User: How does an antibody grip a largely helical surface where many positive charges sit beside a few acidic and hydrophobic side chains? The target is a DnaJ-like chaperone protein from Gammaproteobacteria, and the binder is an antibody Fv.

Target sequence: MDQLEAMLRGAYAGQAGGTSNYSTSQQIDDAYKVLGVSSEASDQEIKRAYRKLMSENHPDKLAGRGMPESMRDMAEERTREISHAYDVIKEARSKGH

Starting binder: VH: EVQLLESGGGLVQPGGSLRLSCAASGFTFSTYNMAWVRQAPGKGLEWVSRIRAEDGLIHYADSVKGRFTISRDNSKNTLYLQMNSLRAEDTAVYYCAGESPSYDGDTGYYSSSGIDHWGQGTLVTVSS VL: DIQMTQSPSSLSASVGDRVTITCRASQSVFEELAWYQQKPGKAPKLLIYKADDLHTGVPSRFSGSGSGTEFSLTISGLQPDDFATYYCQQRWGFPSTFGQGTKVEIK

In silico complex, binder last:
């Protein structure tokens, strides 16, 4: 059970292990995947990708379209995910990367 | 030259009605989201209502829902605000406001850049 | 409704000073935050949109920063023309809401 839980939590195990560099590196890789951009993208390209994804999930875009509350809840969760990914990338690049 | 010119303000008793108009020129009115923003004397800005250019979708501030109706006539380049059941707290300068659509050619999405066109305002006074 | 709180309510500063005004949202508005300048008897003017994008024609001494719930407007090298009241506006949720304003007085 513990090994199966560790496998199911693979990213968490890597993050929680004694190698914080793996945890940080995996968070950064995942953030680029969330934004759908290359780690080699320019800061401007990343900002554009972020803004595009946020615009697609903006409450104004969803308003008046007959969307159920569960779909608005998913969009809200998606915006938190996108925003967190953008913050991770900004933090990583501000530290000399 | 971009212009937004409000009219229709004045003195009215509580429970009364007024209709504000905003004549627009110098830009493509039909592509702009249009809004009303008000400012009570000596107070800050309060967003009142917006009508979306794309499909006419309307939002109101809670303080005016059921009493105010925003509308637009693109053929006359005119924005309207019908104000019914007026109260003393509706006393304010009412600004006509335009939000230019920011078209991002890279993403193909419109993104509003804030309120970049403002009229000079028309004063509405509701007094018993 | 998303409440926007500005601080300070007013400030006095000298020409050439660096001035910072803050705006706090009651919940995240991400980067959907605009700043406006209003002089007495005049309509507001847009300064900053999307937290940090300078509107066309606005002097570069104005800059915006922040995301989420905390935002700042900075004037670097205050000029006599900058005597005004400044408002933030969140543009994420409806109804859209403004902060209560910050009055900047030039000594």

Reply: It has to pair charges and fit the nonpolar patches at the same time. Every structure and outcome here is a prediction, with no binding measurement behind it. Residues are numbered sequentially along each chain, and each variant is compared with the baseline, the best design so far.

User: Heavy-chain L57 in CDR-H2 rests against target A63 and G64. Is L57→R predicted to lose or gain affinity?

Reply: It loses a great deal of predicted affinity, and no reliable bound structure emerges. This small, uncharged stretch of target loop probably suits leucine better than a long cation, especially with target R65 next door.

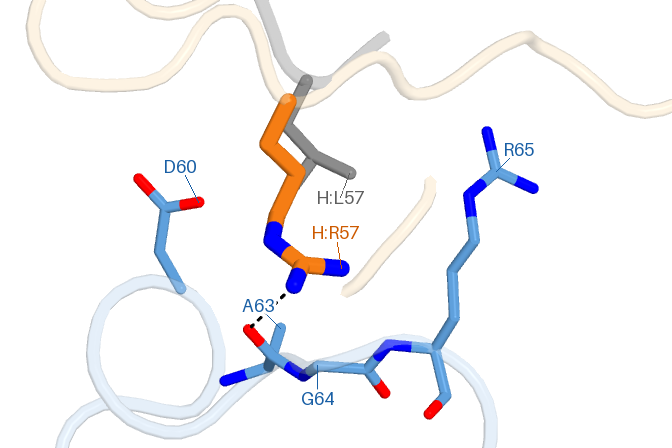
Heavy-chain L57→R near target D60, A63, G64 and R65, with the old side chain gray, the new one orange and target residues blue. Dashes in these pictures mark polar contacts in a single prediction; the discussion ignores those that don't recur across predictions.

User: Heavy-chain T107 in CDR-H3 lies against target K52. Is T107→S expected to bind more tightly?

Reply: No, about as tightly in the model. Serine only grazes K52, so the contact made with threonine's methyl group seems to matter little. Threonine stays.

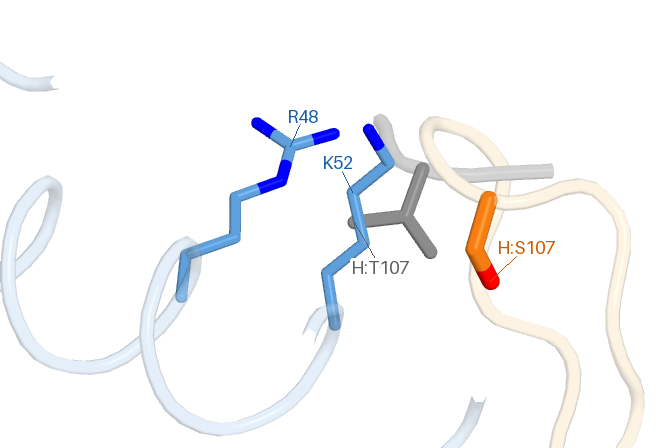
Heavy-chain T107→S beside target R48 and K52.

User: Heavy-chain D106 in CDR-H3 leans on target R48 and forms a salt bridge with it. Say we make D106→N: predicted gain, loss or no real change?

Reply: No real change is predicted. Asparagine gives up the charge pair and hardly reaches R48, suggesting that this bridge contributes little. Aspartate stays.

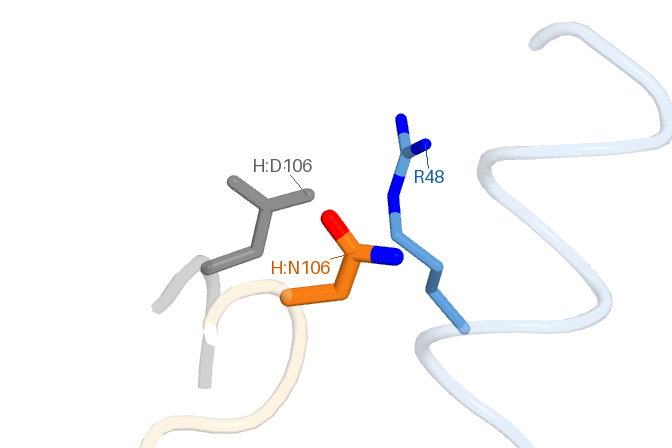
Heavy-chain D106→N beside target R48.

User: Heavy-chain R52 in CDR-H2 bonds to both the carboxylate and backbone of target D60, but sits near the like charge of target R65. Explain whether R52→N gains or loses predicted affinity.

Reply: It loses predicted affinity. Asparagine hydrogen-bonds to D60 but cannot form a salt bridge. The bridge from heavy-chain E54 to target R65 also goes, as does a backbone hydrogen bond between light-chain K50 and target R51. Arginine's hold on D60 apparently outweighs any repulsion.

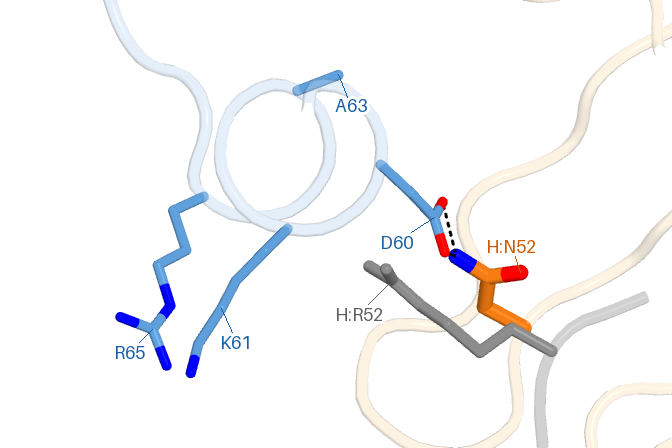
Heavy-chain R52→N with target D60, K61, A63 and R65.

User: In CDR-L2, light-chain K50 lies against target R51 and shares a backbone hydrogen bond with it, while light-chain D53 forms a salt bridge to it. Does K50→R/D53→F lose or gain in the model?

Reply: It loses predicted affinity. The new arginine only brushes R51, and phenylalanine rests against it without a charge pair. Heavy-chain D106 also trades its bridge to target R48 for a backbone hydrogen bond. R51 may prefer an acidic partner, but neither change can be blamed alone.

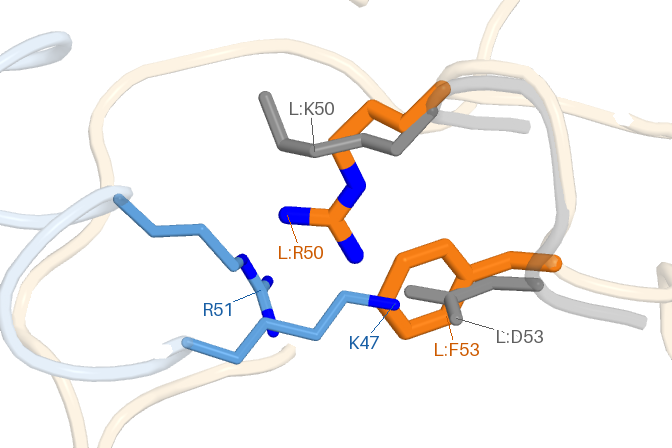
Light-chain K50→R/D53→F beside target K47 and R51.

User: Light-chain F30 in CDR-L1 nestles against target M54, T79 and S83. Is F30→L predicted to bind more tightly?

Reply: No, much less tightly, and the model finds no convincing way to dock it. Leucine is still hydrophobic, so the patch probably needs the reach and flat face of a ring.

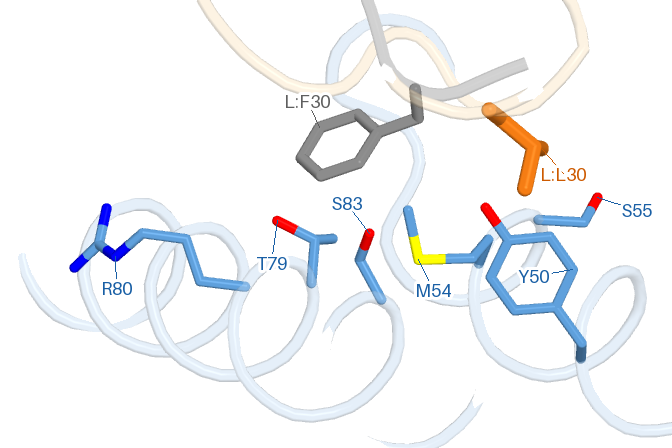
Light-chain F30→L among target Y50, M54, S55, T79, R80 and S83.

User: Heavy-chain S111 in CDR-H3 makes no consistent contact with the target. Suppose we make S111→E: gain, loss or no real change?

Reply: A predicted gain, and this variant becomes the baseline. Glutamate hydrogen-bonds to target S55 and forms a salt bridge with target K61, probably because it has the length and charge that serine lacks. Heavy-chain D106 and T107 also settle against target R51, with D106 forming a salt bridge, so the benefit may extend along the loop.

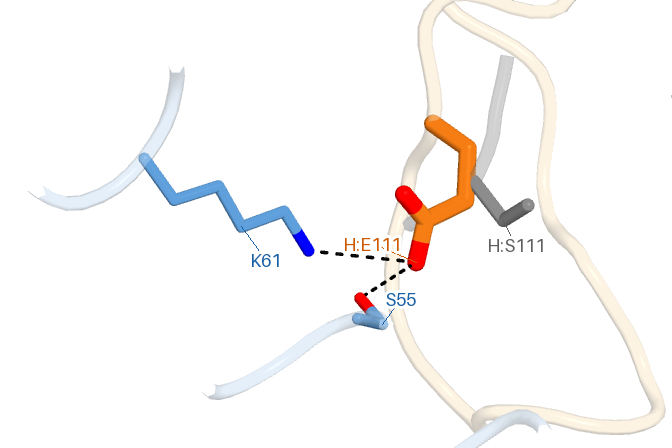
Heavy-chain S111→E with target S55 and K61.

User: Heavy-chain R50 in CDR-H2 forms a salt bridge with target D60. Explain what R50→H does to predicted affinity.

Reply: Predicted affinity falls sharply. Histidine, shorter and mostly neutral, makes no lasting target contact. Other binder contacts with target K52, H58 and A63 disappear too, suggesting that this bridge helps position the wider interface.

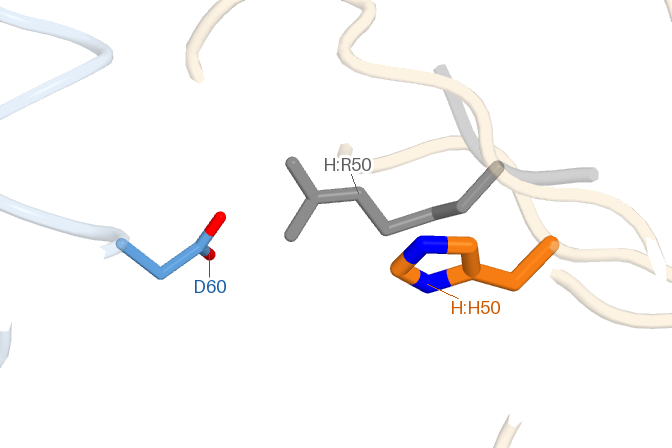
Heavy-chain R50→H near target D60.

User: In this baseline, heavy-chain Y109 in CDR-H3 lies against target K52 and E56 and hydrogen-bonds to E56. Does Y109→V lose or gain affinity?

Reply: It loses affinity in the prediction. Valine merely skims target S55. It likely lacks both the surface to cover those long side chains and a hydroxyl to offer E56.

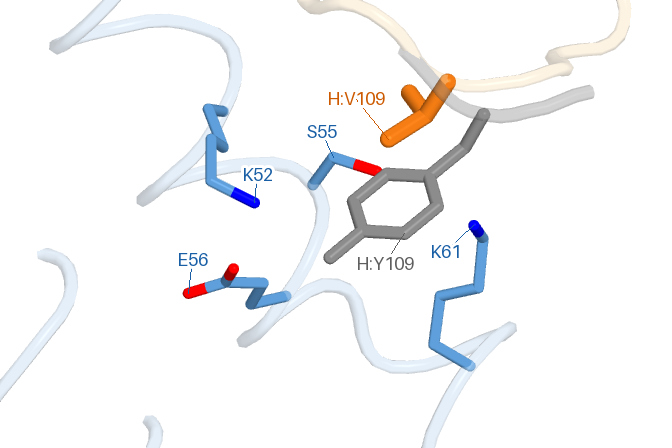
Heavy-chain Y109→V with target K52, S55, E56 and K61.

User: Heavy-chain D106 now touches target R48 and R51, with a salt bridge to R51. Is D106→Q expected to bind more tightly?

Reply: No, the model has it binding less tightly. Glutamine keeps contact with R48, including a backbone hydrogen bond, but loses R51, and heavy-chain T107 leaves target S55. Asparagine is tolerated in the starting design, so either the charge matters more once R51 is engaged or glutamine's extra length fits poorly.

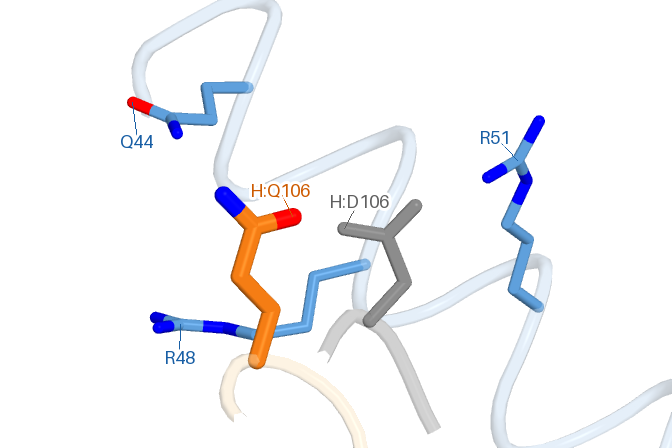
Heavy-chain D106→Q with target Q44, R48 and R51.

User: Heavy-chain G105 in CDR-H3 only grazes target R48. Say we introduce G105→S: gain, loss or no real change?

Reply: No real change is computed, so glycine stays. Serine is just as marginal to R48, suggesting room for a small side chain but little for it to do.

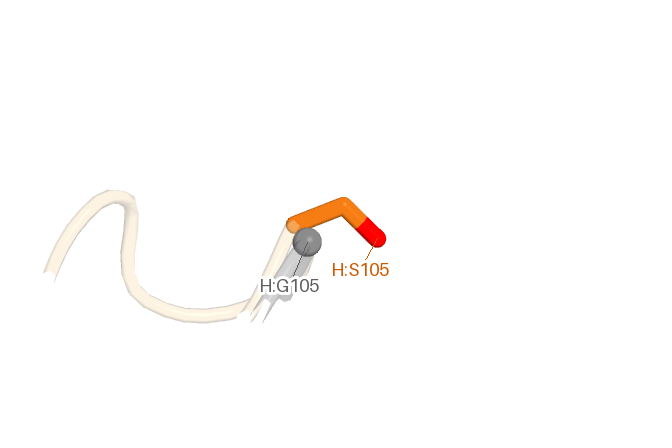
Heavy-chain G105→S, with no target residue close enough to be drawn.

User: Heavy-chain E54 in CDR-H2 has no stable target contact in this baseline, while heavy-chain Y109 holds target K52 and E56. Explain whether E54→F/Y109→L gains or loses.

Reply: It loses heavily in predicted affinity. Phenylalanine finds no steady partner, and leucine just brushes target S55 and K61. Losing tyrosine's contacts probably contributes, as with valine, though the share due to E54→F is unknown.

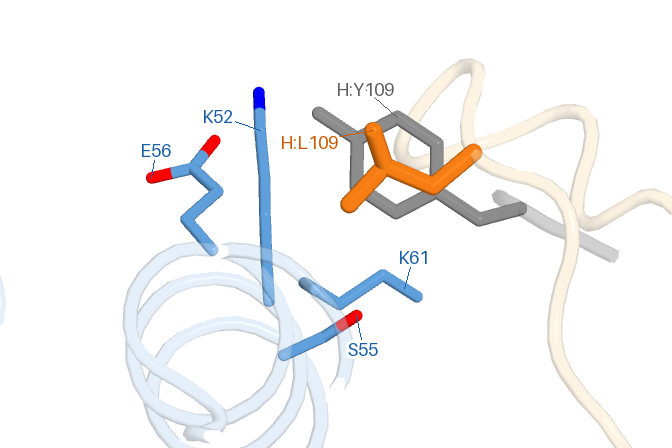
Heavy-chain Y109→L with target K52, S55, E56 and K61.

User: Back at heavy-chain G105, on the fringe of target R48, does G105→D lose or gain affinity?

Reply: Neither, by prediction, and glycine stays. Aspartate hardly touches R48 and forms no salt bridge. A nearby opposite charge seems to offer little unless the geometry lets the two pair.

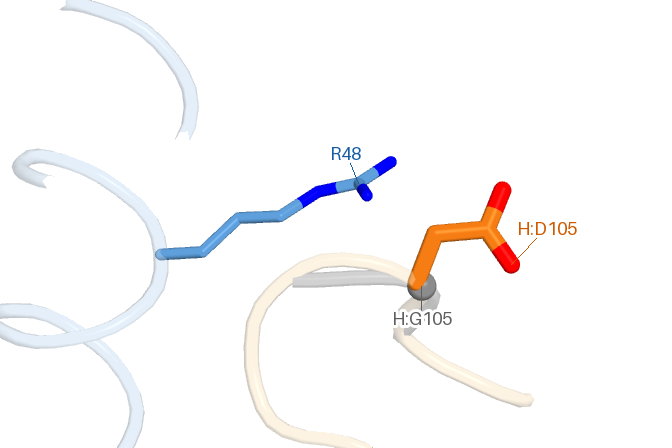
Heavy-chain G105→D near target R48.

User: Heavy-chain R52 now bridges to target D60 and hydrogen-bonds to the backbone of D60 and A63. Light-chain R91 in CDR-L3 shares a backbone hydrogen bond with target H58. Is heavy-chain R52→F/light-chain R91→E predicted to bind more tightly?

Reply: No, far less tightly in the model. Glutamate keeps the H58 bond, but phenylalanine only leans on D60. A few contacts appear elsewhere, while heavy-chain D106 loses target R48 and R51. Removing arginine's bonds to D60 is a plausible cause, though the charge reversal may also contribute.

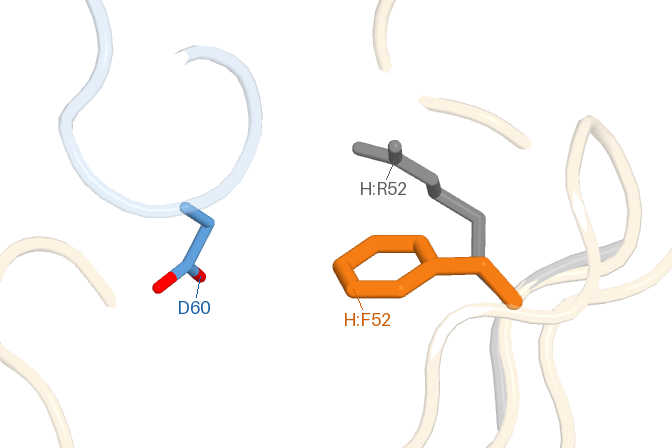
Heavy-chain R52→F beside target D60, with the old binder laid onto the new pose.

User: Say we instead make heavy-chain R52→H alone, at that same link to target D60 and A63. Gain, loss or no real change?

Reply: A large predicted loss. Histidine scarcely reaches D60, and a new contact between heavy-chain D55 and target G64 does not compensate. Together with asparagine and phenylalanine, this points to a need for arginine's length, charge and multiple hydrogen-bond donors.

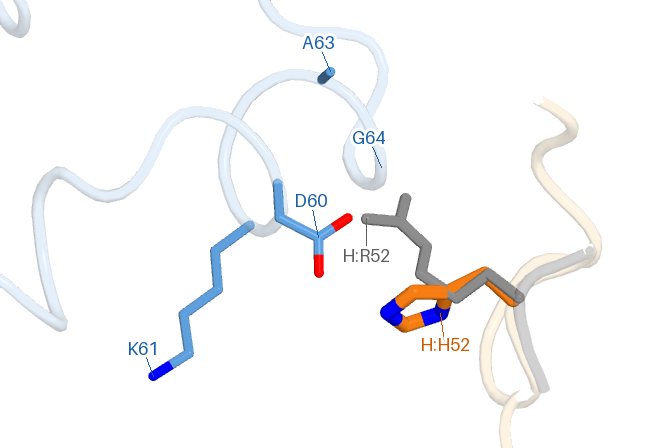
Heavy-chain R52→H with target D60, K61, A63 and G64.

User: Heavy-chain E111 bonds to target S55 and K61, and light-chain F30 currently touches target M54 and S83. Explain how heavy-chain E111→L/light-chain F30→V fares.

Reply: It loses much of its predicted affinity. Leucine only grazes S55, valine keeps just M54, and heavy-chain D106 and T107 release target R51. Both changes probably hurt, given the earlier results at these positions, but their shares cannot be separated.

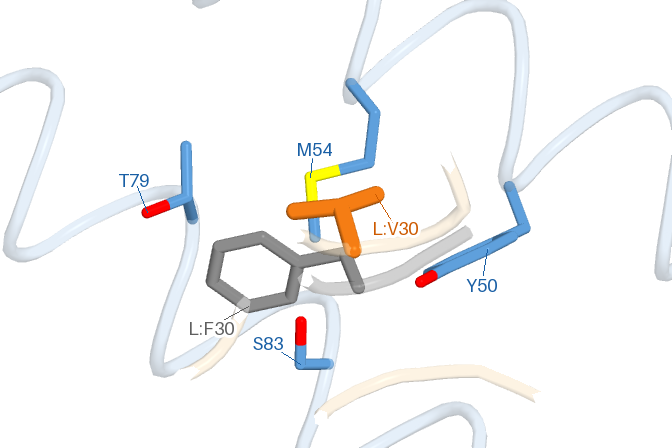
Light-chain F30→V with target Y50, M54, T79 and S83.

User: Light-chain F30 rests on target M54 and S83, while light-chain S96 in CDR-L3 has no regular target contact. Does F30→Y/S96→W lose or gain affinity?

Reply: It gains predicted affinity and becomes the baseline. Tyrosine covers target M54, T79 and S83 and hydrogen-bonds to T79, while tryptophan reaches target D60. Keeping a ring while adding a hydroxyl may help, as may filling space beside D60, but neither change is tested alone.

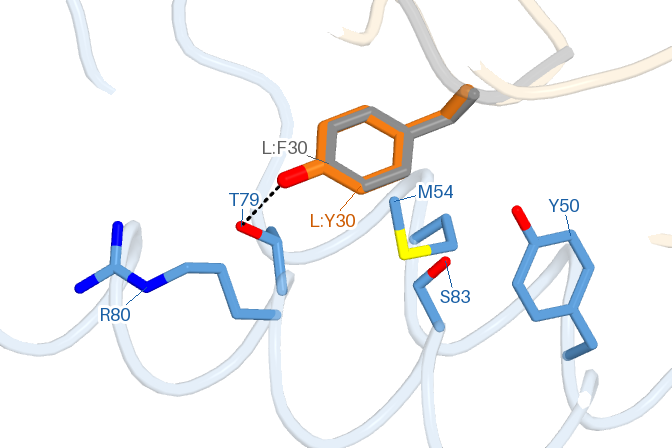
Light-chain F30→Y among target Y50, M54, T79, R80 and S83.

User: Which design is best overall?

Reply: That last variant, carrying heavy-chain S111→E and light-chain F30→Y/S96→W. It is predicted to bind far better than the starting design, with a confidently modelled interface.

Final binder: VH: EVQLLESGGGLVQPGGSLRLSCAASGFTFSTYNMAWVRQAPGKGLEWVSRIRAEDGLIHYADSVKGRFTISRDNSKNTLYLQMNSLRAEDTAVYYCAGESPSYDGDTGYYESSGIDHWGQGTLVTVSS VL: DIQMTQSPSSLSASVGDRVTITCRASQSVYEELAWYQQKPGKAPKLLIYKADDLHTGVPSRFSGSGSGTEFSLTISGLQPDDFATYYCQQRWGFPWTFGQGTKVEIK

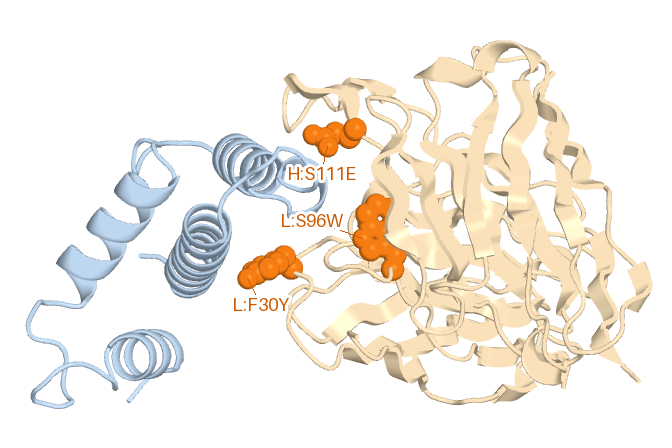
The whole final complex, with the target pale blue, the binder pale orange and side chains that differ from the start as orange spheres.

User: What does this target want from a binder?

Reply: The predictions favor arginines at heavy-chain 50 and 52 to hold target D60, with heavy-chain L57 against target A63 and G64. They favor glutamate at heavy-chain 111 for target S55 and K61, and tyrosine at heavy-chain 109 across target K52 and E56.

The patch at target M54, T79 and S83 prefers an aromatic ring at light-chain 30. The best design has tyrosine there, together with light-chain W96 beside target D60. Light-chain W92 and F94 add aromatic contacts, though neither is varied. Target R51 is surrounded by acids: heavy-chain D106 and light-chain E31, D52 and D53.

Heavy-chain 105 and 107 tolerate the small substitutions tried, without predicted benefit. The predictions argue against shorter, neutral replacements for the two arginines, aliphatic residues at light-chain 30 or heavy-chain 109, arginine at heavy-chain 57, and changes that pull acidic partners away from target R51.